# An antibody Fv at the surface of TdcF

We began with an antibody Fv modelled against TdcF, a putative reactive intermediate deaminase from Enterobacterales. None of these binders was made or tested, and both structures and binding effects were predicted.

The target: MESCILFLIVGNEIQWCQLRQNATSELLDHNKSLLVISGQIGMRQDGFVPKEQSQQFSLALDNIRKNVEAQGLSVSDIIKMTFYWGGETLPAEERNLILTPWLQGHQPCMTMVTVKGLARPDLLIEIEAFAEGKIANSDNKYSARS

The starting design: VH: QVQLQESGPGLVKPSETLSLTCTVSGFSLSDFFLHWVRQAPGKGLEWLGVITVAGTPAYNTPFTSRLTISVDTSKNQFSLKLSSVTAADTAVYYCARRSSGALRHWGQGTLVTVSS VL: EIVLTQSPDFQSVTPKEKVTITCRASQSVGSYLHWYQQKPDQSPKLLIKHATKSVSGIPSRFSGSGSGTDFTLTINSLEAEDAATYYCQQSNSFPYTFGQGTKLEIK

Modelled complex:
Amino acid sequence: MESCILFLIVGNEIQWCQLRQNATSELLDHNKSLLVISGQIGMRQDGFVPKEQSQQFSLALDNIRKNVEAQGLSVSDIIKMTFYWGGETLPAEERNLILTPWLQGHQPCMTMVTVKGLARPDLLIEIEAFAEGKIANSDNKYSARS
Amino acid sequence: QVQLQESGPGLVKPSETLSLTCTVSGFSLSDFFLHWVRQAPGKGLEWLGVITVAGTPAYNTPFTSRLTISVDTSKNQFSLKLSSVTAADTAVYYCARRSSGALRHWGQGTLVTVSS
Amino acid sequence: EIVLTQSPDFQSVTPKEKVTITCRASQSVGSYLHWYQQKPDQSPKLLIKHATKSVSGIPSRFSGSGSGTDFTLTINSLEAEDAATYYCQQSNSFPYTFGQGTKLEIK
């Protein structure tokens, strides 16, 4: 079992617990493909972006899941996630109410940072990810770019 | 536009289960957290718990063995069940919606009295 | 759990006066502290969010200050309609907790 040890001291309190439940490292299997997922924002297919950060977070995770599923993979194939929080970050327990069930026990490597802003001022979270697996029938995976 | 309304029996006998429903209108349940808060007569506010649209709850520690919060997104309804009630559970029960980090939208509240 | 202690518990005040209510947290809540007004037989009403940020529809005479453990709600010129009970609430961690309340009455 591996644990992520991350210490960030803000004022007189430790903000990040060293007992985070995620992988500290992941070896790639050279017999598998690496899927790289562009940063996903909390946007629906119709282009709507909710005002609430928690709603954007749920949508961004849903968009990550859709990206891995489009390649025949699942959330359990994700090896790394990076979360870019715009503005004030959701408190950890609120964040985990959304994230923990979405992971279904999977523990990818994770980085979370707070940034001064994302590409637009209404964006409050962006998530990028990497996954590893056997890509289903690659000749059927091409999609038109708009 | 967002409206929350609590409903349920106003009287519950000791040792029985208190059961309440919060109906949400003017907004889809698929997109927010719902909180339950209560207030005993003449007393302050006490947070009971929260549930996500996906059905993931968190409960205040004293209630973890007695409290169940659930969601039915097809009916835009959240439910609260508190088992083994006593007179100490007599209170006005509120549902509230989180917005911008705070409890922005509250129902009107419903008084539940626990009495023989 | 984070205990919020308000001061005073009760205050009888004259209209037009400046009123200050304090809230002290047992440990840091950062800026995750909110203020509510509750009139008799009504639901709580959000006044100030994230310690200092205004809420639409709330009169400008209400303001908030502080961070970490010490917070203040200020009513700069009290009006008769401001007679109510005021609560602070933290959302830094579960369980959410409320202060015990401060009741304001008009003299």
């Amino acid at each position: 079992m591996e644990s992520c040890i991350l210490f960030l001291i803000v004022g007189n309190e430790i903000q990040w617990c060293q007992l985070r439940q995620n992988a500290t490292s992941e070896l790639l299997d050279h017999n598998k493909s690496l899927l790289v997922i562009s940063g996903q924002i909390g946007m629906r297919q119709d282009g709507f972006v909710p005002k609430e950060q928690s709603q954007q977070f749920s949508l961004a995770l849903d968009n990550i899941r859709k990206n891995v599923e489009a390649q025949g993979l699942s959330v359990s194939d994700i090896i790394k996630m990076t979360f870019y929080w715009g503005g004030e970050t959701l408190p950890a327990e609120e964040r985990n109410l959304i994230l923990t069930p979405w992971l279904q026990g999977h523990q990818p490597c994770m980085t979370m940072v707070t940034v001064k802003g994302l590409a637009r001022p209404d964006l409050l979270i962006e998530i990028e990810a990497f996954a590893e697996g056997k890509i289903a029938n690659s000749d059927n995976k091409y999609s038109a770019r708009s | 536009q967002v409206q929350l309304q609590e409903s349920g029996p106003g009287l519950v006998k000791p040792s029985e289960t208190l059961s309440l429903t919060c109906t949400v209108s003017g907004f889809s349940l698929s997109d927010f957290f719902l909180h339950w808060v209560r207030q005993a007569p003449g007393k302050g506010l006490e947070w009971l718990g929260v549930i996500t649209v996906a059905g993931t709850p968190a409960y205040n520690t004293p209630f973890t063995s007695r409290l169940t919060i659930s969601v039915d997104t097809s009916k835009n309804q959240f439910s609260l069940k508190l088992s083994s009630v006593t007179a100490a559970d007599t209170a006005v029960y509120y549902c509230a919606r989180r917005s911008s980090g705070a409890l922005r939208h509250w129902g009107q509240g419903t008084l539940v009295t626990v009495s023989s | 759990e984070i205990v919020l202690t308000q001061s005073p518990d009760f205050q009888s005040v004259t209209p037009k006066e400046k009123v200050t209510i304090t809230c002290r947290a047992s440990q840091s809540v950062g800026s995750y502290l909110h203020w509510y007004q509750q009139k008799p037989d009504q639901s709580p009403k959000l006044l100030i969010k994230h310690a200092t940020k205004s809420v639409s529809g709330i009169p400008s005479r209400f303001s908030g200050s502080g961070s970490g453990t010490d917070f203040t709600l200020t009513i700069n010129s009290l009006e008769a309609e401001d007679a109510a009970t005021y609560y602070c609430q933290q959302s830094n961690s579960f369980p959410y907790t409320f202060g015990q309340g401060t009741k304001l009455e008009i003299k």

Numbering ran sequentially along each chain. Heavy-chain Phe33, Thr52, Thr56 and Ala58 covered a helical patch around the target's Leu97 and Ile98, while heavy-chain Ser99 and Ser100 hydrogen-bonded to its Glu52. Target Glu94 made a salt bridge with heavy-chain Arg98 and a hydrogen bond with light-chain Tyr96, with light-chain Phe94 lying alongside.

## The Glu52 loop and the CDR3 contacts

With heavy-chain Ala54Leu + Ser100Gly introduced, the predicted affinity for the target rose. Neither alanine nor leucine at position 54 touched the target consistently, and glycine kept serine's backbone hydrogen bond to target Glu52. The contacts did not explain the gain, and neither mutation could be credited alone. Both were carried into the running best.

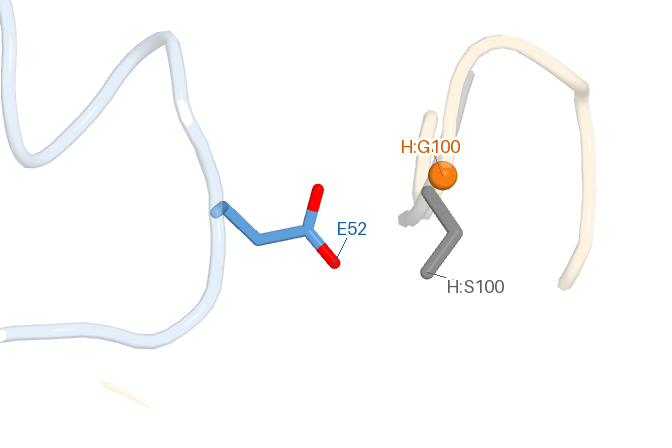
Heavy-chain Ser100Gly beside target Glu52, with the old side chain in gray, the new in orange and the target's residues in blue. These views use one predicted model apiece and draw its polar contacts as dashes; the discussion ignores those that don't recur across predictions.

Relative to the running best, heavy-chain Ser99Lys made a roughly equivalent binder in the predictions. Serine's hydrogen bond to target Glu52 gave way to simple packing, without the salt bridge those opposite charges might suggest. Elsewhere, light-chain Lys53 paired with target Glu88 and heavy-chain Ala58 met target Leu97, perhaps compensating. Serine stayed.

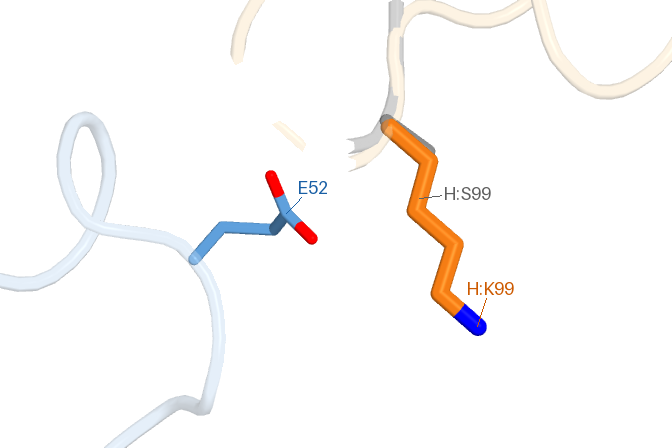
Heavy-chain Ser99Lys beside target Glu52.

As for light-chain Phe94Asp, predicted binding suffered badly. Phenylalanine had rested against the target's Glu93, Glu94 and Leu97, its backbone hydrogen-bonded to Glu93. The mutant could not be placed reliably, so its contacts were unknown. Plausibly, it lost a broad nonpolar surface and brought a negative charge up against acidic neighbours. It was discarded.

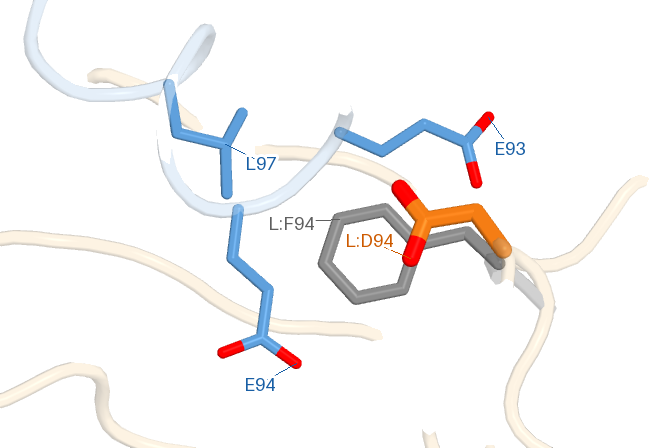
Light-chain Phe94Asp, laid onto the earlier design's pose, with target Glu93, Glu94 and Leu97.

Given light-chain Ser91Tyr, the antibody was expected to bind about as strongly as before. Serine had only grazed the target's Pro91 and Glu94, whereas tyrosine settled against Pro91. Aromatic rings often pair well with proline, but this contact brought no clear benefit, and the mutation was left behind.

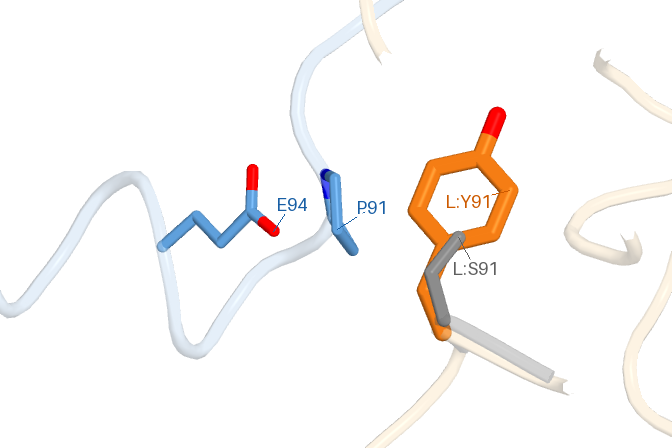
Light-chain Ser91Tyr near target Pro91 and Glu94.

With heavy-chain Thr56Val + Arg98Ser and light-chain Gly30Ser introduced, the computed affinity fell. In the heavy chain, Val56 kept target Pro101 but lost Leu97, and Ser98 offered target Glu94 a hydrogen bond in place of arginine's packing and salt bridge. Heavy-chain Gly100 also lost its bond to target Glu52, although heavy-chain Arg97 gained a salt bridge there. Light-chain position 30 made no lasting contact either way. Any of the losses might have mattered, and none of the mutations was kept.

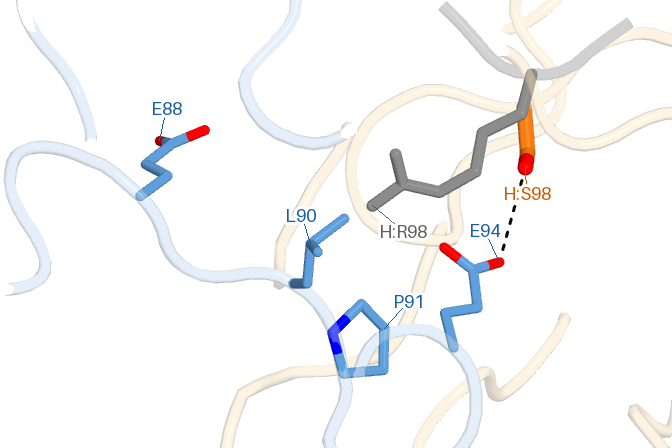
Heavy-chain Arg98Ser with target Glu88, Leu90, Pro91 and Glu94.

## The helical patch around Ser58 and Ile98

Compared with the running best, heavy-chain Phe32Arg + light-chain Asn92Trp made a poorer predicted binder. Phenylalanine had leaned on target Gln55, while arginine also reached Ser54 and Ile98 and hydrogen-bonded to Ser58. Tryptophan, like asparagine, hardly met target Pro91. The light chain gained polar contacts with the target's Glu88, Thr89 and Glu93, but its His50 lost a hydrogen bond to Glu88. Partly burying arginine's charge may have been costly, though the contacts gave no clear answer. The pair was dropped.

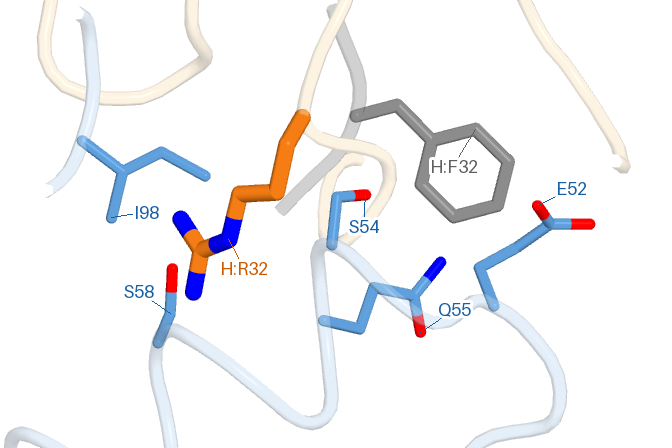
Heavy-chain Phe32Arg with target Glu52, Ser54, Gln55, Ser58 and Ile98.

In the case of heavy-chain Val53Phe, modelled binding improved. Valine had made no stable contact, but phenylalanine spread across the target's Ser54, Gln55, Ser58 and Ile98. Its heavy-chain neighbours adjusted: Ala58 gained target Leu97, Thr56 lost it, and Phe33 lost both Leu97 and Glu94. The large, uncharged ring probably covered helical surface that valine was too short to reach. This mutant became the running best.

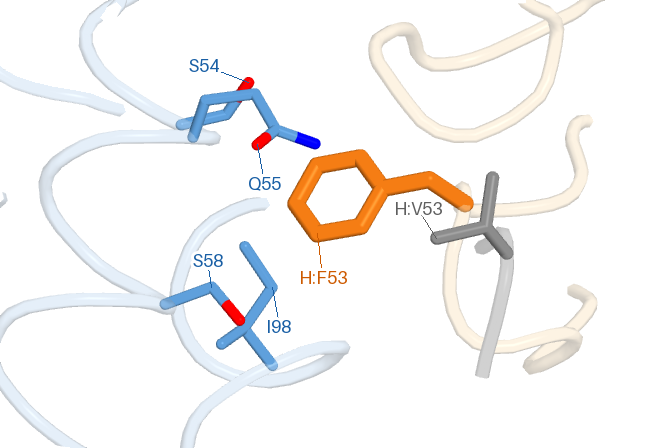
Heavy-chain Val53Phe with target Ser54, Gln55, Ser58 and Ile98.

## Around Glu94 and Glu52

Carrying light-chain Tyr96Arg, the antibody was predicted to bind less strongly. Arginine still lay against target Glu94 and replaced tyrosine's hydrogen bond with a salt bridge, while the heavy chain added packing on the target's Glu94, Leu97 and Ile98. Why would that lose? Perhaps stripping water from another charge, with heavy-chain Arg98 already on that glutamate, cost more than it returned. Tyrosine stayed.

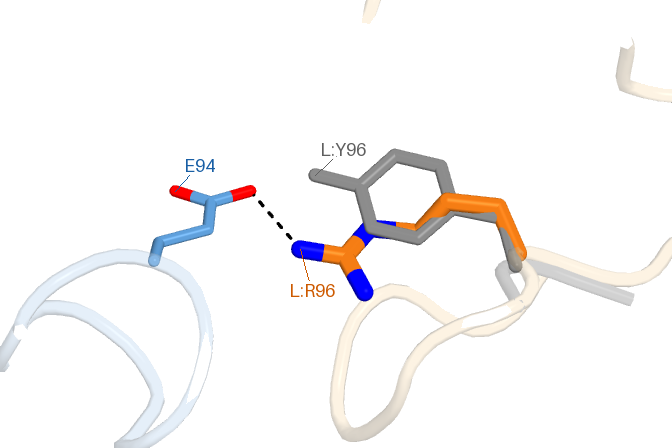
Light-chain Tyr96Arg beside target Glu94.

With light-chain Ser91Ala introduced, predicted affinity held steady. Serine had brushed the target's Pro91 and Glu94, alanine brushed only Pro91, and heavy-chain Phe33 regained contact with Glu94. The hydroxyl seemed dispensable, but the running best was unchanged.

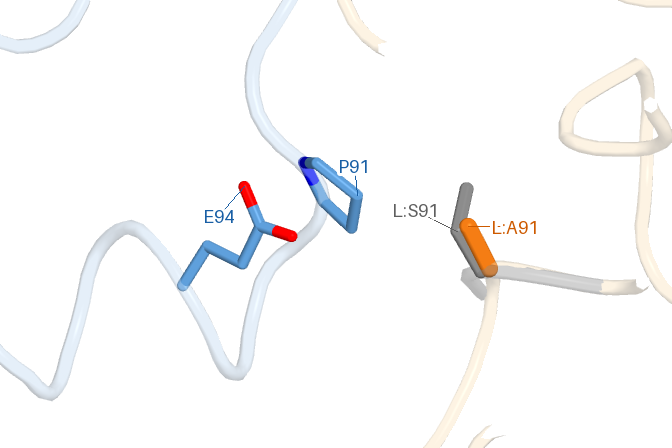
Light-chain Ser91Ala near target Pro91 and Glu94.

Against the running best, heavy-chain Phe32Tyr gave a comparable binder by computation. Phenylalanine by now rested on target Glu52, and tyrosine did the same, its hydroxyl finding no bond to the target. Heavy-chain Thr56 returned to target Leu97 without evident benefit, and this mutant was set aside.

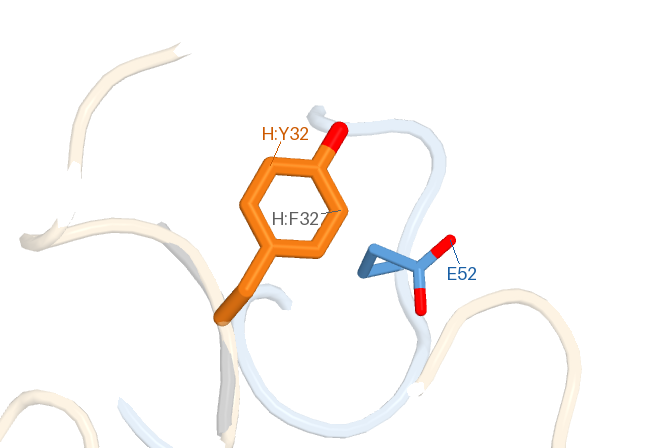
Heavy-chain Phe32Tyr beside target Glu52.

When it came to heavy-chain Gly100Glu, predicted binding was essentially unaffected. Both residues hydrogen-bonded to target Glu52 through the backbone, which presumably let the new acidic side chain stay clear of its like-charged partner. Glycine remained.

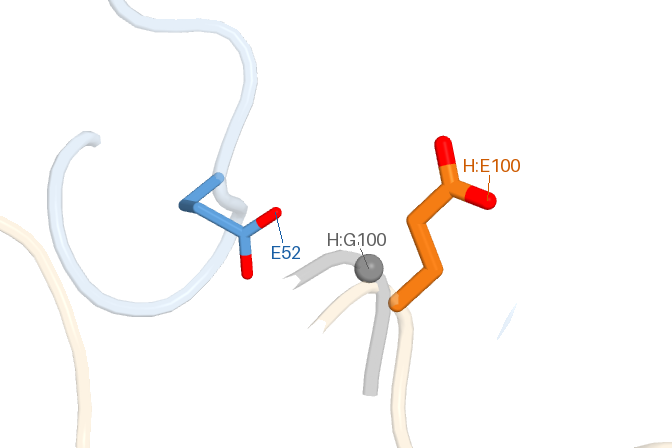
Heavy-chain Gly100Glu beside target Glu52.

## Glu94 and the neighbouring nonpolar surface

Mutated by heavy-chain Arg98Gln + light-chain Phe94Leu, the antibody was expected to bind more weakly. Glutamine exchanged arginine's salt bridge and packing at target Glu94 for a hydrogen bond. Leucine still touched the target's Glu93 and Leu97, but lost Glu94 and the backbone bond to Glu93. Light-chain His50 and Tyr96 also lost packing, although heavy-chain Phe33 and Ser99 gained contacts. The smaller leucine may have loosened the light chain's fit, but it was never tried alone. Neither mutation was taken up here.

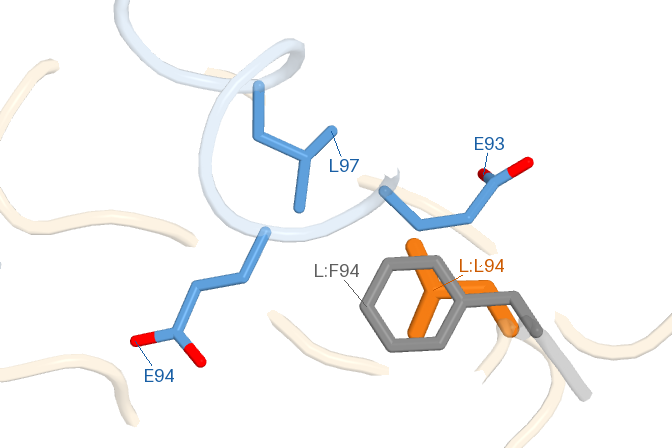
Light-chain Phe94Leu with target Glu93, Glu94 and Leu97.

With heavy-chain Phe32Tyr + Phe53Leu + Arg98His introduced, the modelled affinity fell sharply. Tyrosine stayed on target Glu52, leucine kept most of phenylalanine's patch but lost target Ser54, and histidine held target Glu94 by hydrogen bonding alone. Light-chain Tyr96 lost its packing there, and new contacts from heavy-chain Asp31, Phe33 and Leu54 did not compensate. Since Phe32Tyr alone had been neutral, suspicion fell on the other two mutations, separately or together. The running best stood.

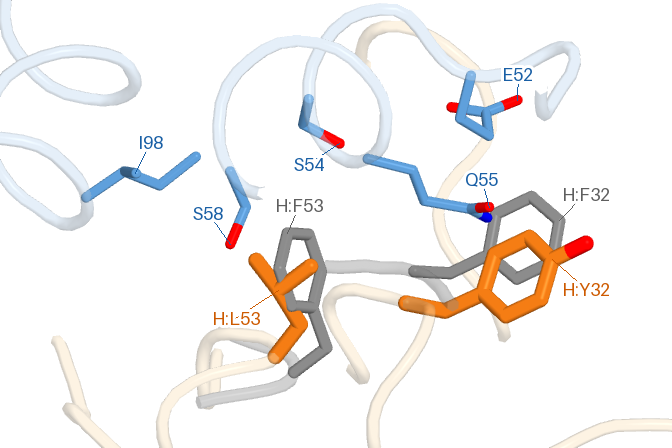
Heavy-chain Phe53Leu and Phe32Tyr with target Glu52, Ser54, Gln55, Ser58 and Ile98.

Relative to the running best, heavy-chain Phe32Tyr + Arg98Gln with light-chain Ser91Ala made a better predicted binder. Tyrosine kept target Glu52, alanine skimmed target Pro91, and glutamine replaced the salt bridge to target Glu94 with a hydrogen bond. Heavy-chain Phe33 gained packing against Glu94, as did light-chain Tyr32 against the target's Thr89 and Leu90.

Phe32Tyr and Ser91Ala had each been neutral alone, which pointed to glutamine or to the combination. A neutral amide might satisfy the glutamate while shedding water more cheaply than arginine. Hydrogen bonding could not be the whole explanation, since serine, histidine and glutamine itself had supplied it in poorer mutants. All three mutations were carried forward.

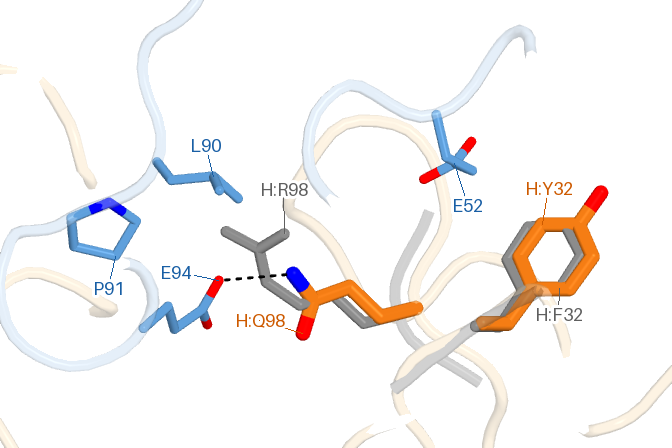
Heavy-chain Arg98Gln and Phe32Tyr with target Glu52, Leu90, Pro91 and Glu94.

As for heavy-chain Thr52Phe + Gln98Tyr, computed binding suffered greatly. Position 52 shifted its contact from target Leu97 to Ile98, while tyrosine kept the hydrogen bond to target Glu94 and added packing. Heavy-chain Asp31 and Phe33 gained contacts, but heavy-chain Phe53 came off the target's Ser54 and Gln55, and heavy-chain Ser30 lost its backbone bond to Gln55. The added bulk may have displaced these loops. Both mutations were rejected.

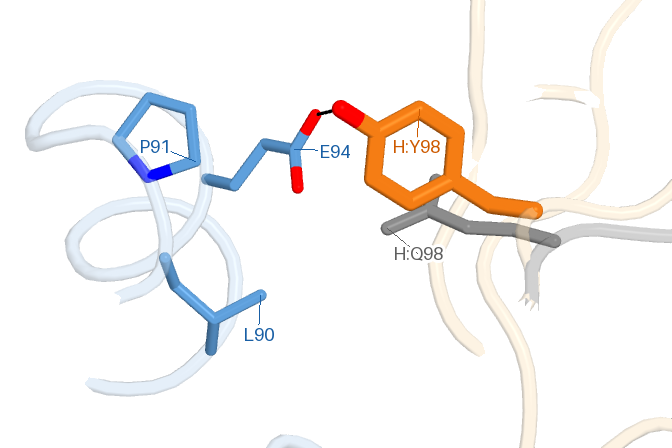
Heavy-chain Gln98Tyr with target Leu90, Pro91 and Glu94.

## The whole interface

The best design combined heavy-chain Phe32Tyr + Val53Phe + Ala54Leu + Arg98Gln + Ser100Gly with light-chain Ser91Ala. It was predicted to bind far better than the starting design, through a confidently modelled interface.

Its sequence: VH: QVQLQESGPGLVKPSETLSLTCTVSGFSLSDYFLHWVRQAPGKGLEWLGVITFLGTPAYNTPFTSRLTISVDTSKNQFSLKLSSVTAADTAVYYCARQSGGALRHWGQGTLVTVSS VL: EIVLTQSPDFQSVTPKEKVTITCRASQSVGSYLHWYQQKPDQSPKLLIKHATKSVSGIPSRFSGSGSGTDFTLTINSLEAEDAATYYCQQANSFPYTFGQGTKLEIK

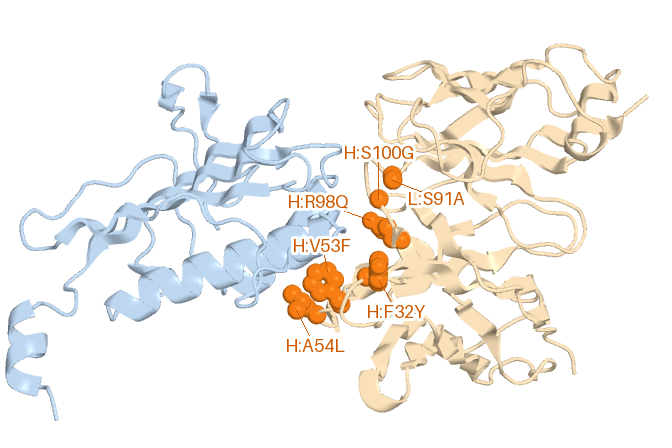
The whole final complex, with the target pale blue, the binder pale orange and the side chains that differ from the start as orange spheres.

So what did this target want? The predictions favored aromatic rings in particular places: phenylalanine at heavy-chain 53 over the target's Ser54, Gln55, Ser58 and Ile98, and phenylalanine at light-chain 94 over its Glu93, Glu94 and Leu97. For target Glu94, they favored neutral hydrogen-bond donors, namely light-chain Tyr96 and, in the company of heavy-chain Tyr32 and light-chain Ala91, heavy-chain Gln98. The best design also kept small threonines at heavy-chain 52 and 56 against target Leu97. Heavy-chain 100, which worked through its backbone, and light-chain 91 tolerated quite different side chains.

The predictions argued against an acid at light-chain 94, against enlarging heavy-chain 52 and 98 to aromatic rings together, and against adding positive charge simply because the site was rich in glutamate.